Engineer: The target is a DUF58 domain-containing protein from Verrucomicrobiota.

Target sequence: MKEPDQEFTREILRKVRQIEIKSNRLVSEVLSGSYQSAFKGQGIDFEEVREYQPGDEVRSIDWNVTAKMGLPFVKQYREERELTILLAVDVSESTSFGSEDRSKRERMAELSALLAFSAARNGDKVGLLLFAEEVEQYLPPAKGQKHVLRILREILFYQNKTKGTNLNEGLRFINQVMRRRAVVFFVSDFSMQESENIEDENMEDLFYKEILSTKRRHDLVCAQIEDPHEVSLPKSGITTFEDAESGEVITVDLSDKNFQKEYFNAIQSKHNDFSGKLKRRGIDTFKFSTTVDFDKSLKEFFHLRKSRRR

Starting binder sequence: MRYYQIPGLPPVTIRELADLVYYDNRARQIERKIAATGDGRYRARLERRLKRVERARDRLLEKIRRRDARNQ

Predicted structure:
Amino acid sequence: MKEPDQEFTREILRKVRQIEIKSNRLVSEVLSGSYQSAFKGQGIDFEEVREYQPGDEVRSIDWNVTAKMGLPFVKQYREERELTILLAVDVSESTSFGSEDRSKRERMAELSALLAFSAARNGDKVGLLLFAEEVEQYLPPAKGQKHVLRILREILFYQNKTKGTNLNEGLRFINQVMRRRAVVFFVSDFSMQESENIEDENMEDLFYKEILSTKRRHDLVCAQIEDPHEVSLPKSGITTFEDAESGEVITVDLSDKNFQKEYFNAIQSKHNDFSGKLKRRGIDTFKFSTTVDFDKSLKEFFHLRKSRRR
Amino acid sequence: MRYYQIPGLPPVTIRELADLVYYDNRARQIERKIAATGDGRYRARLERRLKRVERARDRLLEKIRRRDARNQ
């Protein structure tokens, strides 16, 4: 087996470094407290009581326990528990394609880096699951910036980019190995159109059953990557379709501006239909794109989670 | 559901057209990767993916043509 090409390795390491620098800046300057607010809430839970001692603050007295025991007791607050974050990243072939400037994989790595560096800065654990038709790799949750850098390298260095997608296999693995409640980011384009089992009528129903199982066990966020160029129209407005069996070529004129506007609106409606199905099932979704920076929208998403928790 | 009269196609819904454009753009992307690779195993996998995309496009076109024939 040959080692990776020296030029390929150098290019990926350059991307890792660029993403590391950008992500640390954004975590520090833009996302700062938003991660903590979105996932940790107010941060302090009552865990136990102990008998009041001189010097304790009177406002810390637990009056319910004090009334029951007939002696003053104080609430002992524990610092916010560390979180476990799992990044479940779809590395199937469809996530290897992207716009002219960036692939879906690179954007998914950028999101993963932002989340992982946020977790590391807050003393949280982060793990990685790479999946396609099956589980490709699992890095158990761990702390530290070296582990975050390994996660980023694994996403970007992943080879064997020809595998299809099996979302249910990713979800089943999470349900088997994640025994403690975690925050799970399930990162994919969610393209059922290219599933290996696209002709299986029960595939969509099975997906919703599996994802609800994961949602019951964990704080589940579905991060949907989109590439607008997958459904873009040519600038000329003229396109051709070829029937693979007959070889017939059909020339189609899509140049009308009112039609193009309706077309783009229909694309948005289709994407909103999927996220709506997840939202009706109580599953948070986050949309991001190969063509637009997502740091503002990620901050807004964290803010919405904070509001919902209140 | 609204049908659109697009020169070159039987009447289609806009969602059907979006799916046709998706499959065609996807097929073109896969074909470019096939042309660029020298790795036979990777190429064979890409060729299988291309066939699946083409089959999905062909099924959609056949559905549209059958509906149009019934409406004659």

Analyst: Every structure and every change in binding here is a prediction, not a measurement.

Engineer: Are the binder substitutions R2D, L20A and R57K, taken together, favourable or unfavourable for binding?

Analyst: Unfavourable, by prediction. In the starting binder, R2 forms a salt bridge with target E262, L20 rests against target F241, and R57 hydrogen-bonds to the backbone of target E242. The variant has no reliable pose, so charge repulsion at position 2 and lost hydrophobic contact at 20 are only possible causes. The start remains the working design.

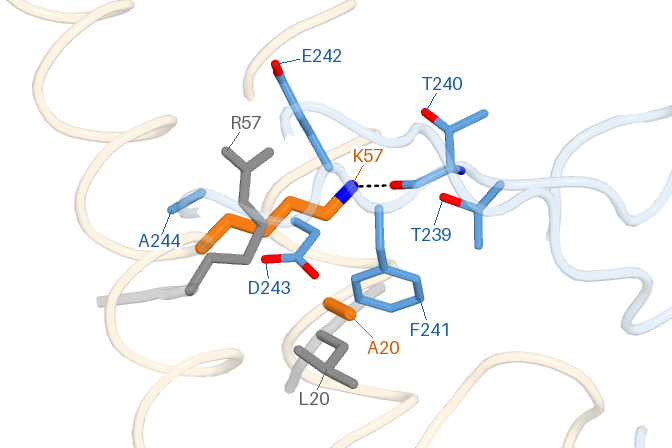
Binder substitutions R57K and L20A near target F241 and E242, with old side chains gray, new ones orange and target residues blue. The close-ups each come from a single predicted structure, whose polar contacts are dashed; a bond that most other predictions lack is treated as absent in the text.

Engineer: Does R26H raise binding?

Analyst: It is predicted to. Binder R26 lies against target F97 alone. Histidine keeps that contact, reaches target S94 and E230, and hydrogen-bonds to E230, although binder I30 loses touch with F97. A compact polar ring seems to suit this partly aromatic, partly polar patch. R26H enters the working design.

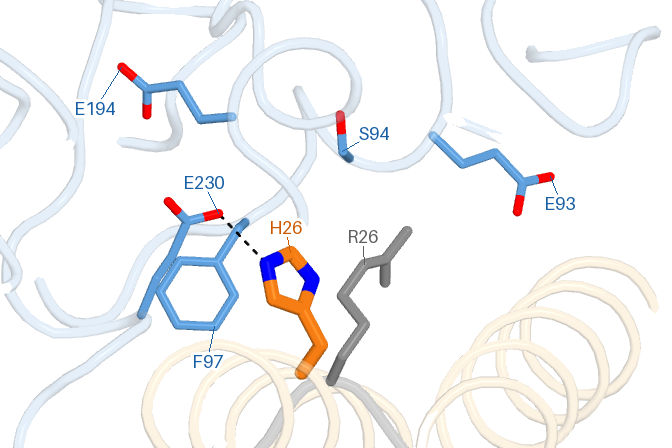
R26H with target S94, F97 and E230.

Engineer: Suppose someone swaps in R15H, N25K and R65K. Is that an upgrade?

Analyst: No, a predicted downgrade. Binder R15 trades its contacts, including a hydrogen bond to target S269 and a salt bridge to D273, for histidine's contact with target A266. Binder K25 pairs with target E194 but lacks asparagine's hydrogen bonds to the target backbone at H229, E230 and S232. Position 65 loses its salt bridge to target D243, and the pose shifts. Any of these losses could contribute.

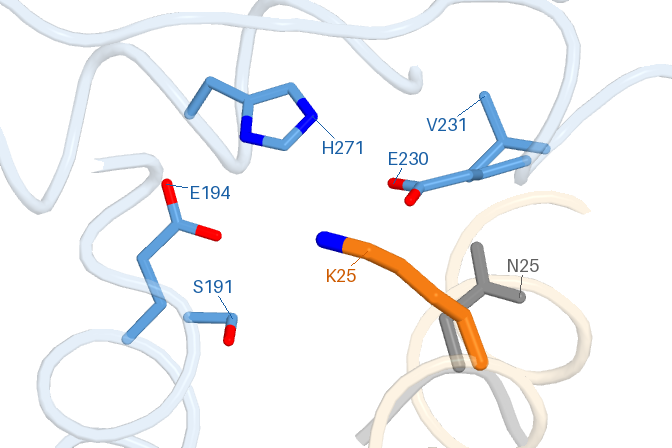
N25K with target E194, E230 and V231, the old binder laid onto the new pose.

Engineer: Is the combination L20M, R49L and R59A favourable or unfavourable?

Analyst: Unfavourable in the model. Position 20 lets go of target F241, and alanine at 59 cannot keep arginine's salt bridge to target E199. Binder L49 still meets target E93 and adds T162. The binder shifts, gaining contacts with target Q193 while losing some with E196, apparently a poor exchange.

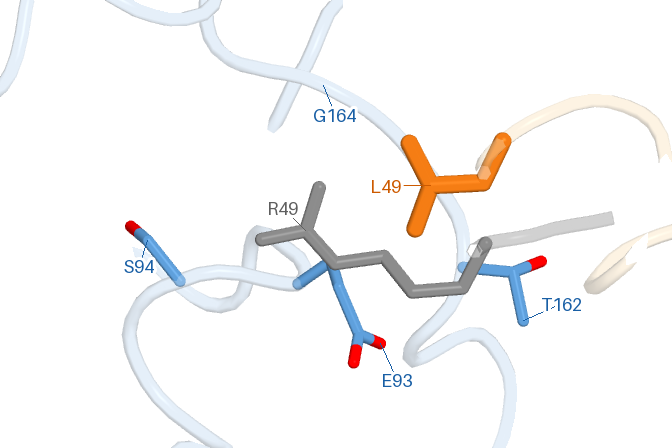
R49L with target E93 and T162.

Engineer: Do R15H, V21K and D58F raise binding?

Analyst: They don't; predicted binding falls sharply. Binder V21 sits against the hydrophobic target residues V231 and L233, where a charged lysine plausibly fits badly. The salt bridge from binder R15 to target D273 is also at risk, while binder D58 only grazes target A244. The variant cannot be placed with confidence, so the cause stays open.

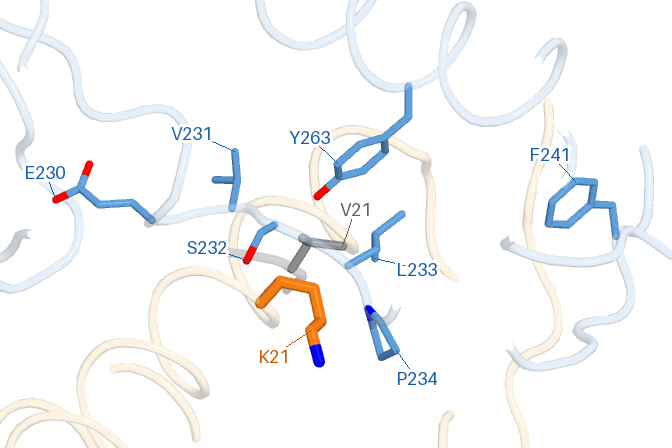
V21K with target V231, L233 and Y263.

Engineer: Would swapping in R15Y, Q29L and R59L be an upgrade?

Analyst: No, a computed downgrade. Binder Y15 lies against target A266 and K270 without arginine's bonds to S269 and D273. Binder L29 keeps target F97 but cannot hydrogen-bond to the G98 backbone as glutamine does, and position 59 loses its salt bridge to target E199. The pose also moves. Packing alone seems not to replace these polar links.

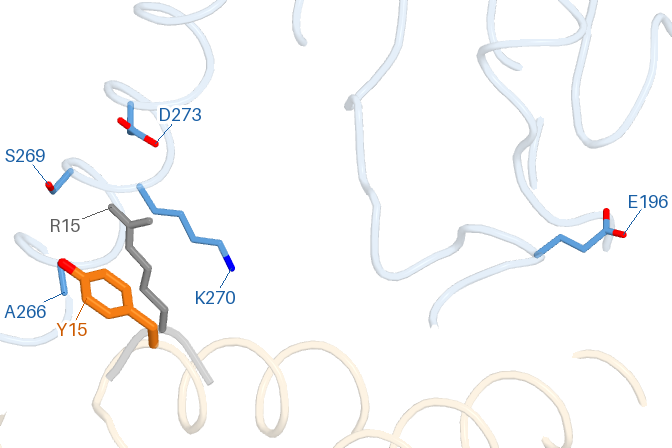
R15Y with target A266, S269, K270 and D273.

Engineer: Is R2K favourable or unfavourable?

Analyst: Neither; the prediction looks neutral. Lysine preserves the salt bridge to target E262 and adds contact with target F241, while binder V21 slips off target L233. Either positive side chain appears to serve, and the working design keeps R2.

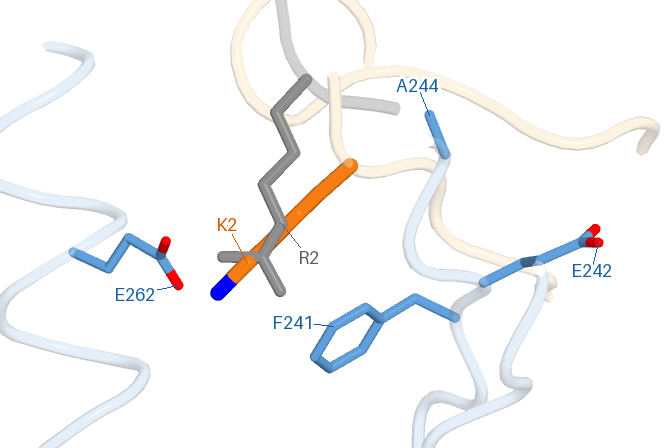
R2K with target F241 and E262.

Engineer: Say whether R65L raises binding.

Analyst: It doesn't; it lowers predicted binding. R65, on the binder's second helix, forms a salt bridge with target D243, whereas leucine finds no lasting partner. Since this is the only substitution, the lost charge pair is the likely cause, and new contacts from binder P7 and R52 do not make up for it.

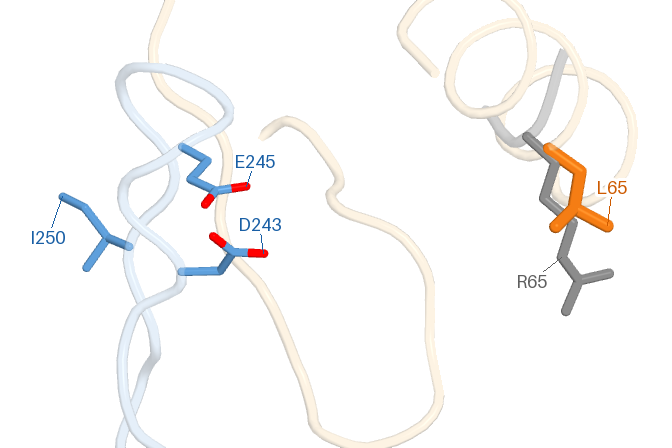
R65L with target D243, E245 and I250.

Engineer: Suppose I14L, V21H and Q29T go in. Is that an upgrade?

Analyst: No, a large predicted downgrade. Binder I14 nestles among target F259, E262, Y263 and A266, binder V21 meets target V231 and L233, and binder Q29 reaches target F97 and G98. No dependable pose emerges. Reshaping these first-helix side chains may spoil a close fit, but none can be singled out.

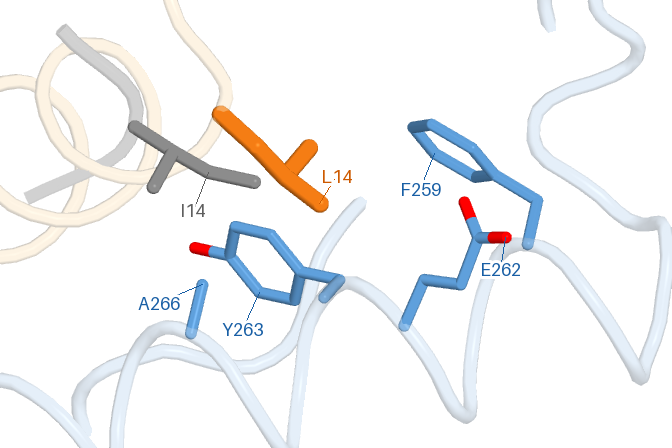
I14L with target F259, E262, Y263 and A266.

Engineer: Is A18V favourable or unfavourable?

Analyst: Neither; it is modelled as neutral. Alanine touches target Y263, and the larger valine also reaches target V231 and I267. However, binder R15 and D19 lose their contacts with target E196, which may cancel the gain in hydrophobic packing. The working design is unchanged.

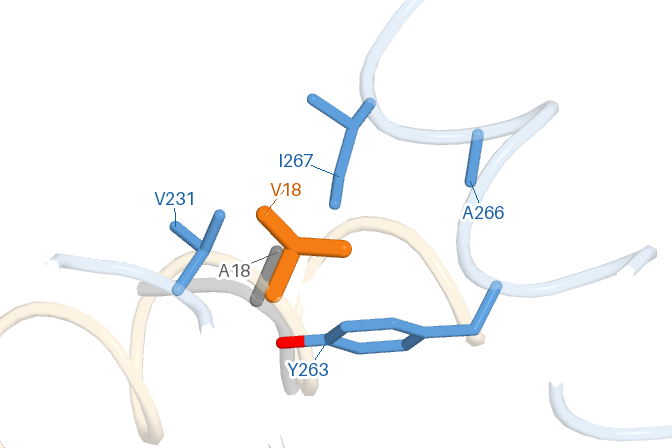
A18V with target V231, Y263 and I267.

Engineer: Do E16L, N25T and R45I raise binding?

Analyst: They don't; computed binding drops a long way. The binder takes a different pose, where T25 only skims the target and asparagine's backbone hydrogen bonds are gone. Position 16 loses target E196, and position 45 its faint contact with target N160. N25T is a reasonable suspect, though this variant does not isolate it.

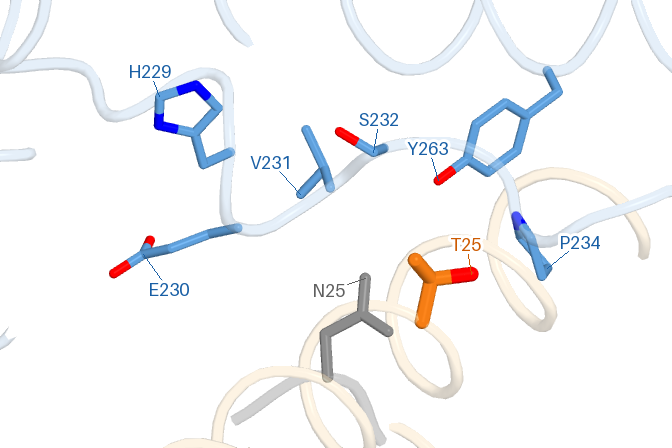
N25T with target H229, E230 and S232.

Engineer: Would L20A, Y23F and R59D be an upgrade?

Analyst: No, a steep downgrade is predicted. Alanine shortens the side chain that meets target F241, phenylalanine removes a hydroxyl from a residue brushing target S195 and N197, and aspartate reverses the charge that pairs with target E199. Lost packing and repulsion are plausible, but there is no trustworthy pose to confirm either.

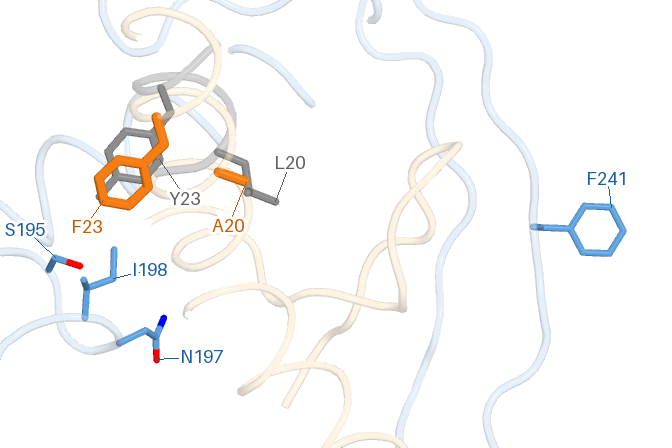
Y23F and L20A with target S195, N197 and F241.

Engineer: State whether N25S is favourable or unfavourable.

Analyst: Strongly unfavourable, by prediction. Binder N25 hydrogen-bonds to the target backbone at H229, E230 and S232, while serine hardly reaches that stretch. Binder R15 and D19 also lose target E196. This lone substitution suggests that being polar is not enough: the site seems to need the reach and geometry of asparagine's amide, which both donates and accepts hydrogen bonds. The lysine and threonine variants fit that reading.

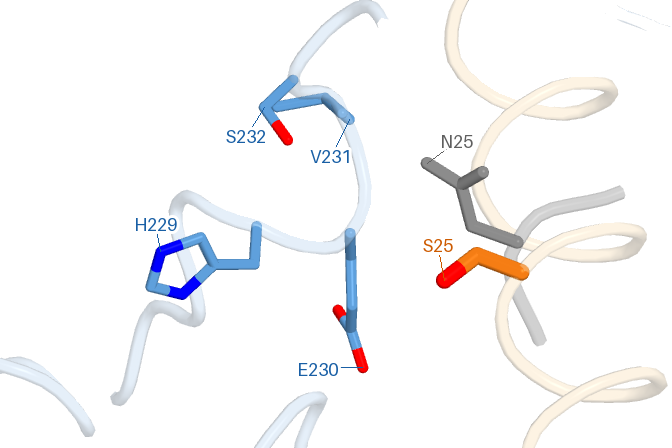
N25S with target H229, E230, V231 and S232.

Engineer: Do G8V, D19R and R28L raise binding?

Analyst: They don't; expected binding is far lower. Binder D19 hydrogen-bonds to target S195 and the E196 backbone and forms a salt bridge with target K270, whereas binder G8 and R28 have little or no contact. Arginine at 19 could disrupt that network and repel the lysine, but the pose is uncertain and the other substitutions may matter too.

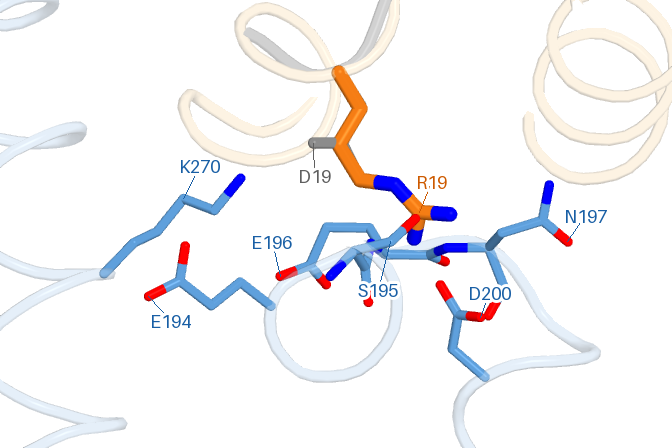
D19R with target S195, E196 and K270, the variant laid onto the earlier design's pose.

Engineer: Suppose someone swaps in I14F. Is that an upgrade?

Analyst: No, a severe downgrade in the model. Isoleucine fits against target F259, E262, Y263 and A266, and with phenylalanine the binder has no convincing placement. Both are hydrophobic, so the ring is probably too large or poorly shaped for this spot on the target helix.

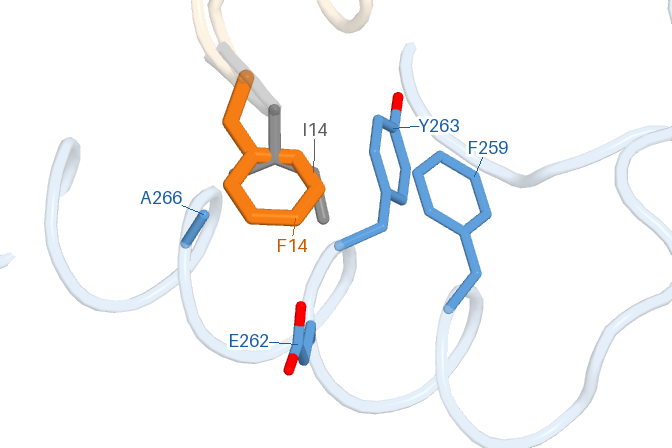
I14F with target F259, E262, Y263 and A266.

Engineer: Are A18V, Y42F and R52Q together favourable or unfavourable?

Analyst: Favourable, as predicted here. Binder V18 extends alanine's contact with target Y263 to V231, I267 and K270. Binder F42 settles against target T162, where tyrosine has no stable contact. Position 52 gives up a salt bridge to target E93 and contact with K163, and glutamine only brushes target E133. Like charges also draw close, binder R15 to target K270 and binder D19 to target E196. Added packing may outweigh these costs, but A18V alone is neutral, so the credit stays with the set. All three join the working design.

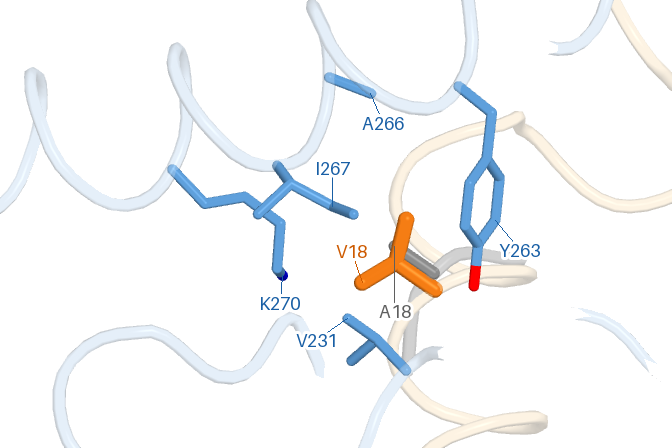
A18V with target V231, Y263, I267 and K270.

Engineer: Does R45Q raise binding?

Analyst: It doesn't; predicted binding is flat. Arginine and glutamine both lean on target T162, suggesting that this contact needs no charge. The working design keeps R45.

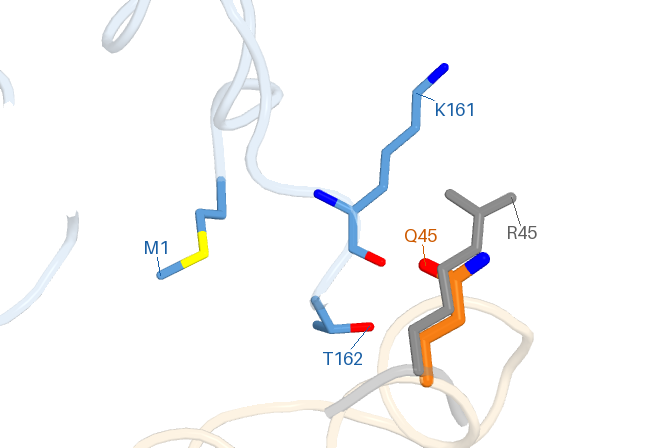
R45Q with target M1, K161 and T162.

Engineer: Which design is best overall?

Analyst: The one carrying A18V, R26H, Y42F and R52Q, which is predicted to bind far better than the start.

Final binder sequence: MRYYQIPGLPPVTIRELVDLVYYDNHARQIERKIAATGDGRFRARLERRLKQVERARDRLLEKIRRRDARNQ

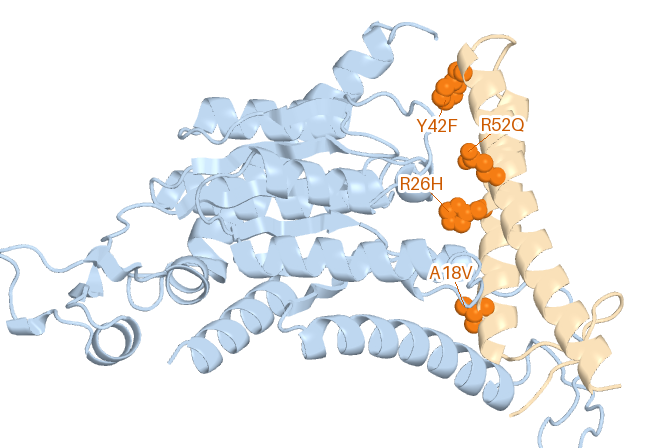
The whole final complex, target pale blue and binder pale orange, with side chains that differ from the start as orange spheres.

Engineer: What does this target want from a binder?

Analyst: The predictions favour an interface carried mainly by the binder's first helix. Its positions 14, 18 and 21 suit modest hydrophobic side chains against target V231, L233, Y263 and their neighbours: isoleucine at 14, alanine or valine at 18, and valine at 21. Asparagine at 25 bonds to the target backbone, histidine at 26 spans target F97 and E230, and glutamine at 29 meets target F97 and G98.

Around that core, they favour complementary charges: binder R15 with target D273, binder D19 with target K270, binder R59 with target E199, and arginine or lysine at binder position 2 with target E262. Most of that evidence comes from combined substitutions. Arginine also beats leucine at 65, although its salt bridge is absent from the final model, and binder F42 and Q52 are supported only together with V18.

The clearest things to avoid are phenylalanine at 14 and serine at 25, each sharply lowering predicted binding by itself. With less certainty, the predictions also disfavour polar or charged side chains at 21, replacing leucine at 20, and removing or reversing those complementary charges.